Fitting an antibody to an acidic, aromatic patch on a PemK/MazF toxin

A surface that mixes acidic side chains with aromatic rings poses an awkward chemical problem. The rings benefit from being covered, while the carboxylates give up their water reluctantly and need polar partners in return. This antibody Fv faced such a site, largely helical, on a type II toxin-antitoxin system PemK/MazF family toxin from an Alphaproteobacteria bacterium.

The target sequence: MTEDLDSFEEAYAMAKLPPRLTGLPMAVWITPNEGFPHDVRVRVSRIPGGRGRWPDAASVAVRPQPREIATGSLTTADFAAVGRWIDLNRAVIVDYRDGSIDIDEVLQRLARLP

The starting antibody: VH: QVQLVQSGAEVKKPGSSVKVSCKASGGSFYNDALSWVRQAPGQGLEWMGWIMAHLDWENYAQKFQGRVIITADESSNTAYMELNSLKSEDTAVYYCAKQNRDPSSSSGRFTPAGLGIWGQGTMVTVSS VL: DIVLTQTPLSLPVSLGDQASISCRSSQSLLSSRGNNYLHWYLQKPGQSPKLLIYKASNRYSGVPDRFSGSGSGTDFTLKISRVEAEDLGVYFCSQDLTPSSITFGAGTKLELK

Backbone model:
């Protein structure tokens, strides 16, 4: 079963979080609750820095634990960093996906990776 | 409202390239899809590709893959379409067009709703 | 690619007539979220196309209510309840169901008899 059936609609909804906000080496995107059929996940750029390419981004499940949707999408180091960032911010990411908070509150609550 | 103003007409020889600009005023296309569409004389509309600049995501019609490059410059609020290896059949009016968002739906902010704003068109003539 | 077939290709009318234009898609344009990604444009001579109807049945801003769209899935119709001189031109349907392929119908020329 493909999880990308309505990717054009999803792309419109995405919020980009650059490295300066997350402490990660790459840009990531999070999705609000706009009725998408898959569970909460983070899109992760495979290009270092703030200029990421969303179509080539990896997908990482947020719960119950960080998990690559397609294995081998990220380097071991990048997956580990993203995993630590997700563990630090799981509640914020889930609350945004559930519609409990908006992007302004995400930015207030978001913790940078040390 | 957003207006899209395109660069002027061009006459080109076969084998050369053309780069058409599309400048937005009164708003931005950066968070929306911006398409390029062409129309050969007396013919219908042909989609060439689009860019979602905020995602660094561009997509090209298969027919133009490898010949077209669509780019955007956020600081100047300008998009560009470059078509390489021109042929006489590339003679057409080239339009940029910004995707409309559906304002009347509770989910409409993430559902595209056609090409709502169009540039005035740029005639490109390819002749030997 | 999703093929859009418009009928008729030429539609002669008198002013005040009702006009009806069909667009048939080779694949369903109804997304899993209930949206029909079929749009209608009018191109008057020497002008850029203008959006009339988006997502099958929604009038774009400033479009008179004599224009209406209907249909779902593969079969769509644009109707003009009373044709006015400003309505003459070429009508295109278009689909953008997937981001990798946007297509247009061949057009229907609405012209005076």

All structures were computed, and every change in binding reflects a model's judgment of the interface rather than a measurement. Each mutant was compared with its parent, the best design up to that point. Antibody residues are marked heavy or light and numbered sequentially along each chain, not by an antibody convention.

The prediction for heavy L55A/light R33L was reduced affinity. In the parent, heavy L55 lay against target A11, W29 and W54, while light R33 formed a salt bridge with target E9 and hydrogen bonds to the backbone of E34 and G35. The mutant could not be placed reliably on the target. Lost hydrophobic bulk or lost charge could each have been responsible.

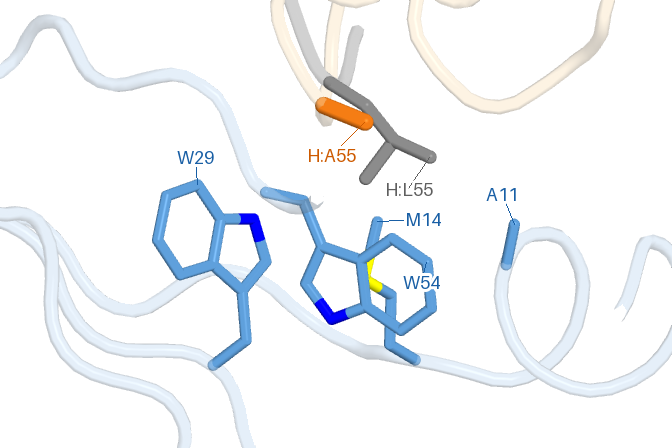
Heavy L55A beside target A11, M14, W29 and W54, with the old side chain in gray, the new one in orange and the target's residues in blue. Only one of the repeated predictions is pictured each time, with dashes for its possible hydrogen bonds; the description keeps to bonds found in a majority of the models.

Against the parent, heavy E58P/light S32G was predicted to bind more weakly. Heavy E58 had paired with target R53, and light S32 had hydrogen-bonded to target D6. Neither proline nor glycine offers a polar side chain, and both alter backbone flexibility, though without a dependable model of the complex these remained only possible causes.

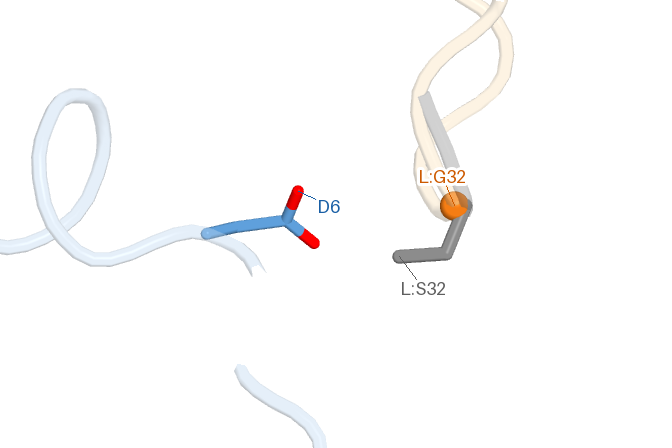
Light S32G near target D6, with the mutant laid onto the earlier design's pose.

The heavy R101H/light R33V mutant showed essentially unchanged binding in the model. Heavy R101 had rested on target Y12, whereas histidine made no lasting contact. Light V33 gave up the arginine's salt bridge and hydrogen bonds and only grazed target E9. Neither arginine therefore seemed essential, which cast suspicion on heavy L55A in the first mutant. The parent was kept.

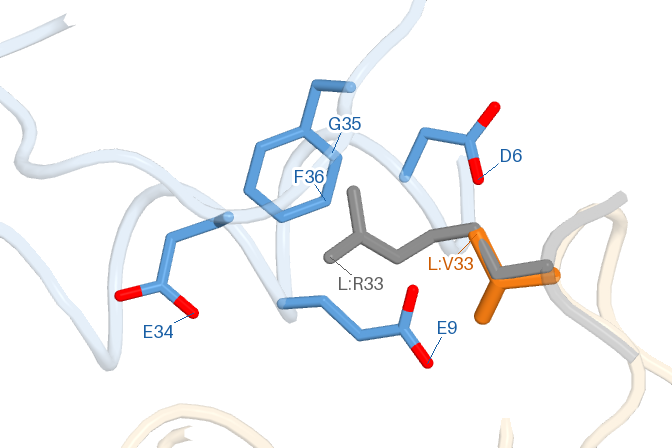
Light R33V with target D6, E9, E34, G35 and F36.

Predicted affinity after heavy A33G/heavy P112R turned out lower. Heavy P112 had sat against the rings of target F8 and Y12, with heavy A33 at the edge of Y12. No trustworthy binding mode emerged. A long, charged arginine was plausibly a poor replacement for a compact proline there, although the glycine may also have loosened its own loop.

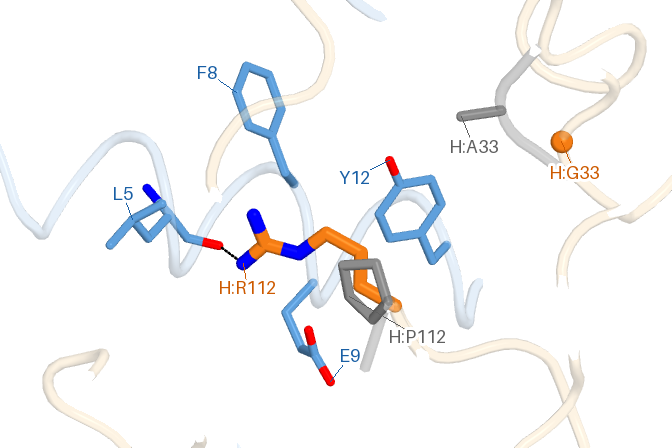
Heavy A33G and heavy P112R with target L5, F8, E9 and Y12.

Once heavy L55I/light D96E was introduced, the antibody became a weaker predicted binder. Both substitutions were conservative: one moved the branch point of the side chain lying on target W29 and W54, and the other lengthened an acid that skimmed target F8. The mutant's placement was uncertain, but the result suggested that shape mattered at one or both positions.

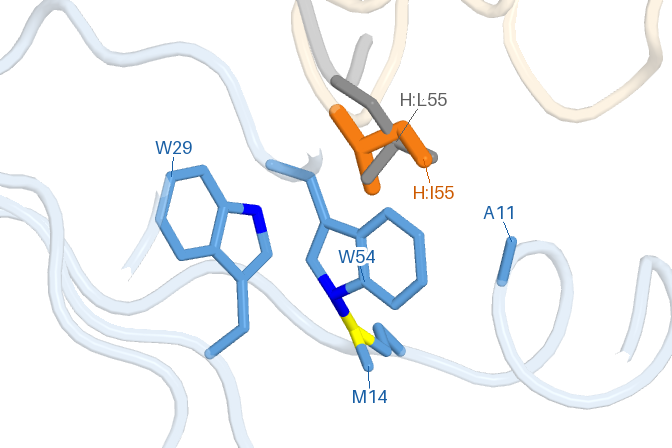
Heavy L55I with target A11, M14, W29 and W54.

For heavy R101W/light P99S, the computed verdict was a loss of affinity. Heavy R101 had contacted target Y12 and light P99 had contacted target F8, and the model found no convincing arrangement for the mutant. Since histidine had been tolerated at heavy 101, the bulk of tryptophan or the polarity of serine seemed a likelier cause than removal of the arginine.

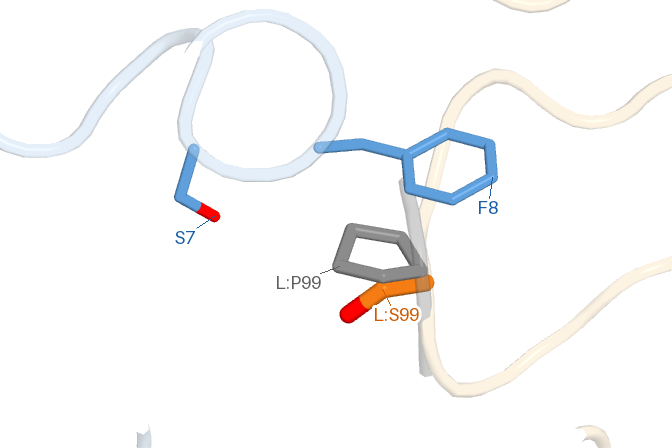
Light P99S near target S7 and F8, with the mutant laid onto the earlier design's pose.

Compared with the parent, heavy R109Y/light P99V was modelled as the stronger binder. Heavy R109 had only brushed target Y12, but tyrosine settled against target A13, P32 and Y96. Light V99 kept the proline's contact with target F8, extended it to D6 and S7, and made a backbone hydrogen bond with D6. Valine has the backbone NH that proline lacks, but so did serine in the previous mutant, so that alone was unlikely to explain the gain. Elsewhere, heavy Q99 gained a hydrogen bond to target Y12, and heavy D56 lost its salt bridge to target K16. Both substitutions were carried into the new parent.

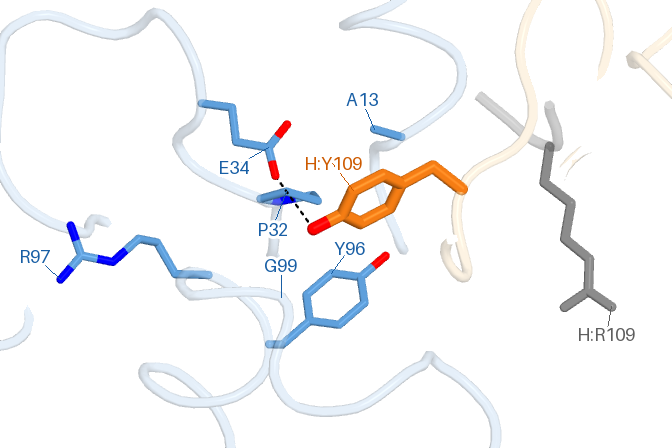
Heavy R109Y with target A13, P32, Y96 and G99, with the old binder laid onto the new pose.

The heavy Q99G/light V99F mutant showed about the same predicted binding as this parent. Glycine lost the glutamine's contacts with target F8 and Y12, and light F99 touched target F8 without the valine's backbone bond to D6. The antibody also shifted, bringing heavy M52 onto target Y12 and heavy H54 into a hydrogen bond with target W29. These gains may have offset the losses, and neither substitution was kept.

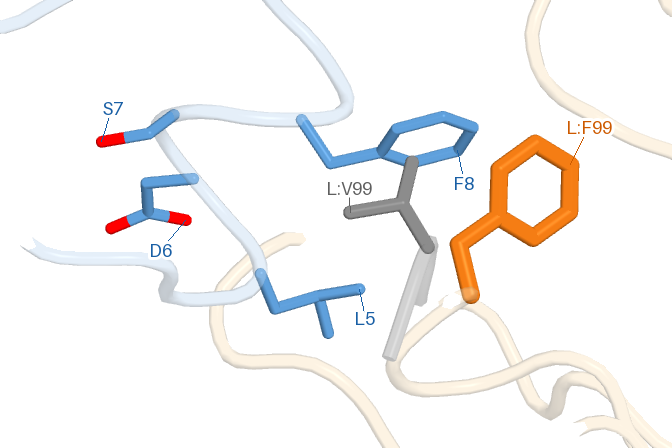
Light V99F with target L5, D6, S7 and F8.

Computed affinity following heavy L55V/light S31N came out lower. Heavy L55 had been nestled against target M14, W29 and W54, and light S31 had hydrogen-bonded to target E9. The mutant had no well-defined position on the target. Valine may have been too short to reach the tryptophans, or asparagine may have misplaced the hydrogen bond donor.

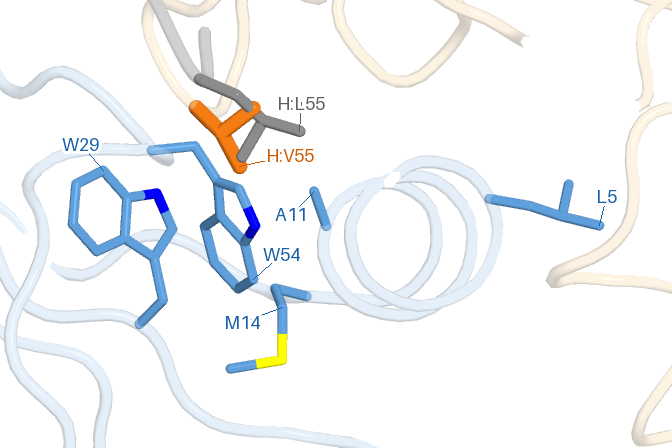
Heavy L55V with target L5, A11, M14, W29 and W54.

With heavy N31L/light S31L in place, the antibody was expected to bind more weakly. Heavy N31 had made only glancing contact with target Y12, whereas light S31 had supplied a hydrogen bond to target E9 that a leucine side chain cannot make. Hydrocarbon beside that carboxylate was a plausible cost, but the modelled complex was too uncertain to confirm it.

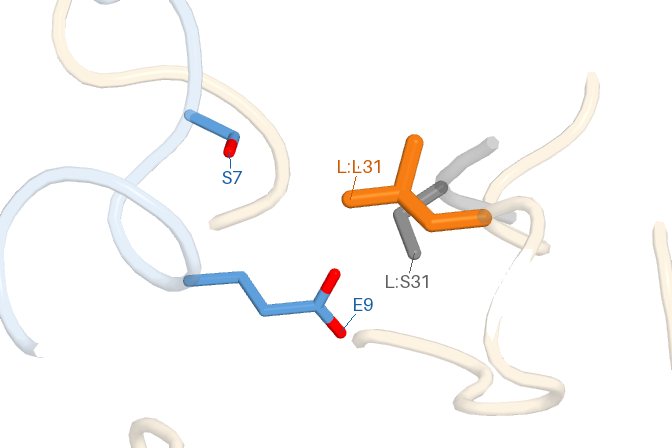
Light S31L with target S7 and E9.

The prediction for heavy P103R/light T98L was a large gain in affinity. Heavy P103 had made no consistent contact, while arginine reached target D102 and D104 and formed salt bridges with them. Light T98 had skimmed target D6, S7 and F8, and leucine sat more firmly against D6. Heavy D32 gained a hydrogen bond to target Y12 as heavy Q99 lost its own, and heavy Y109 bonded to the backbone of target G99. Matching an acidic patch with a positive charge was an appealing explanation, though the arginine was never tested alone. This mutant became the parent.

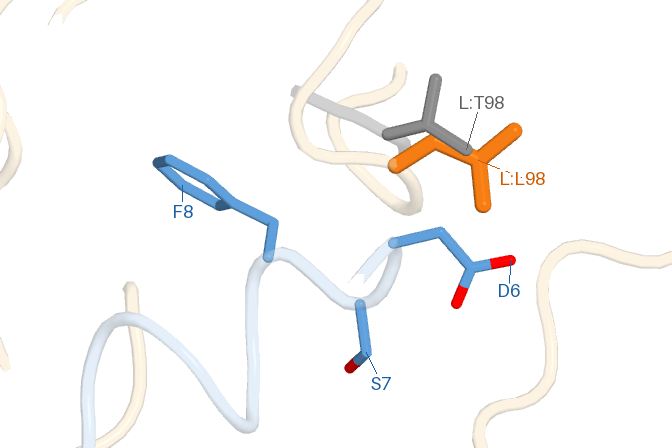
Light T98L with target D6, S7 and F8.

Set against that parent, heavy F110Y/light I102F was predicted to be stronger. Light I102 had no stable hold on the target, but phenylalanine reached target F8, probably covering its ring more fully. Heavy 110 stayed peripheral, trading faint contacts with target Y12 and A13 for faint ones with Y12, I103 and D104. The pair was carried forward even though heavy R103 lost its salt bridge to target D104.

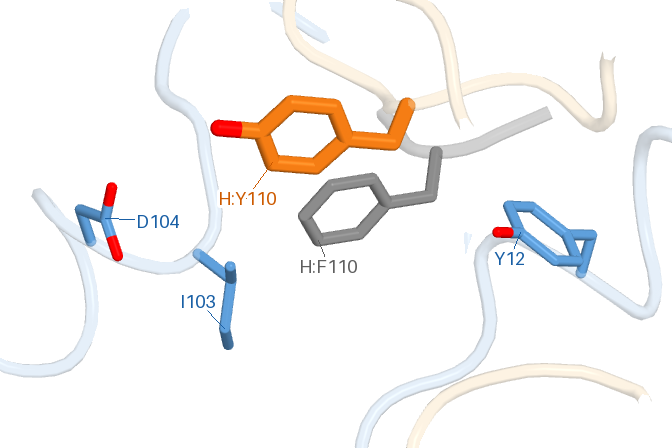
Heavy F110Y with target Y12, I103 and D104.

The heavy L55D/light L97V mutant showed greatly reduced binding in the model. Heavy L55 had covered target M14, W29 and W54 and made a backbone hydrogen bond with W54. Aspartate lost all of this and lay against target K16 instead, while neighbouring heavy D56 lost a salt bridge to target R53. Light V97 preserved the leucine's backbone bond to target F8, so the likelier cause was a charge at a position that had faced a hydrophobic patch.

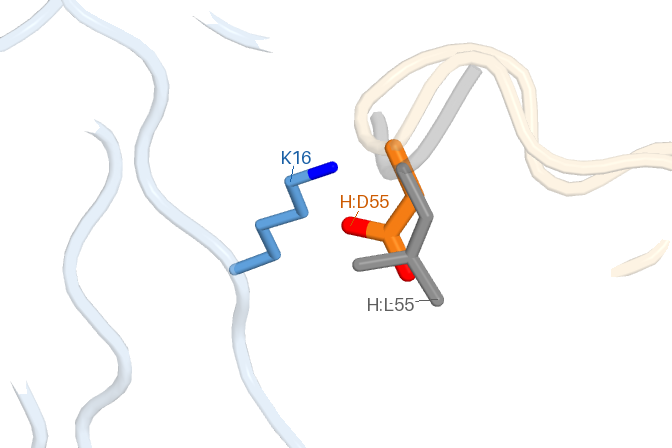
Heavy L55D near target K16, with the old binder laid onto the new pose.

Predicted affinity after heavy S107G/heavy Y110L turned out far lower. Heavy 107 grazed target G99 before and after, and leucine at heavy 110, like tyrosine, made only marginal contacts around target Y12 and I103. The salt bridge from heavy D56 to target R53 disappeared again, but the local contacts did not explain so large a drop.

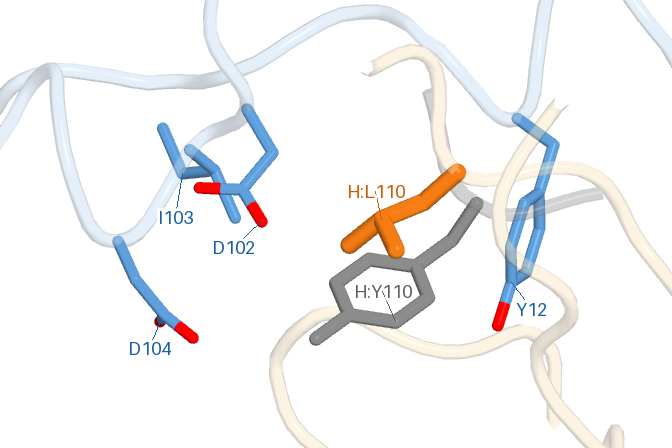
Heavy Y110L with target Y12, D102, I103 and D104.

The best design overall combined heavy P103R/R109Y/F110Y with light T98L/P99V/I102F. It was predicted to bind far better than the starting antibody, with a confidently modelled interface.

Its sequence: VH: QVQLVQSGAEVKKPGSSVKVSCKASGGSFYNDALSWVRQAPGQGLEWMGWIMAHLDWENYAQKFQGRVIITADESSNTAYMELNSLKSEDTAVYYCAKQNRDRSSSSGYYTPAGLGIWGQGTMVTVSS VL: DIVLTQTPLSLPVSLGDQASISCRSSQSLLSSRGNNYLHWYLQKPGQSPKLLIYKASNRYSGVPDRFSGSGSGTDFTLKISRVEAEDLGVYFCSQDLLVSSFTFGAGTKLELK

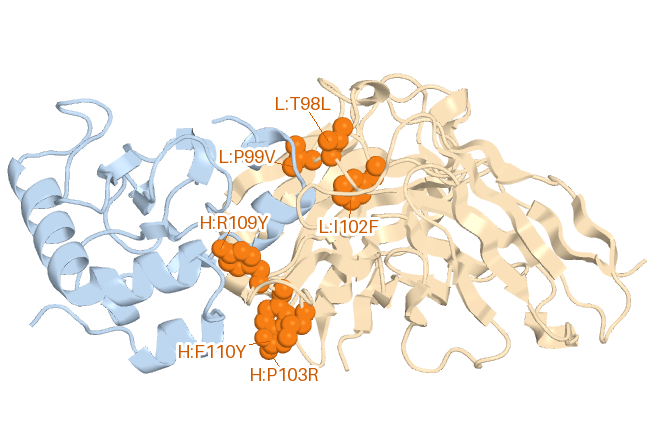
The whole final complex, with the target in pale blue, the binder in pale orange and the side chains that differ from the start as orange spheres.

What the predictions favored was close, mostly nonpolar cover for the target's aromatic rings. Target F8 was surrounded by heavy W50, M52 and P112 and light V99 and F102, while target Y12 received both packing and a hydrogen bond from heavy D32. The patch at target M14, W29 and W54 appeared to suit leucine at heavy 55, and tyrosine at heavy 109 extended the interface to target P32 and Y96. Around these, the favored design gave charges their partners: light S31, N35 and Y37 hydrogen-bonded to target E9, heavy R103 paired with target D102, and heavy D56 and E58 paired with target R53. Light L97 and V99 added backbone bonds to target F8 and D6.

The predictions argued against smaller, beta-branched or acidic residues at heavy 55, arginine in place of heavy P112, replacing light S31 beside target E9, and the combination of heavy S107G/Y110L. Because substitutions always came in pairs, each single-position preference is an inference. Taken together, they favored well-fitted hydrophobic side chains on the target's rings, bordered by hydrogen bond donors and complementary charges.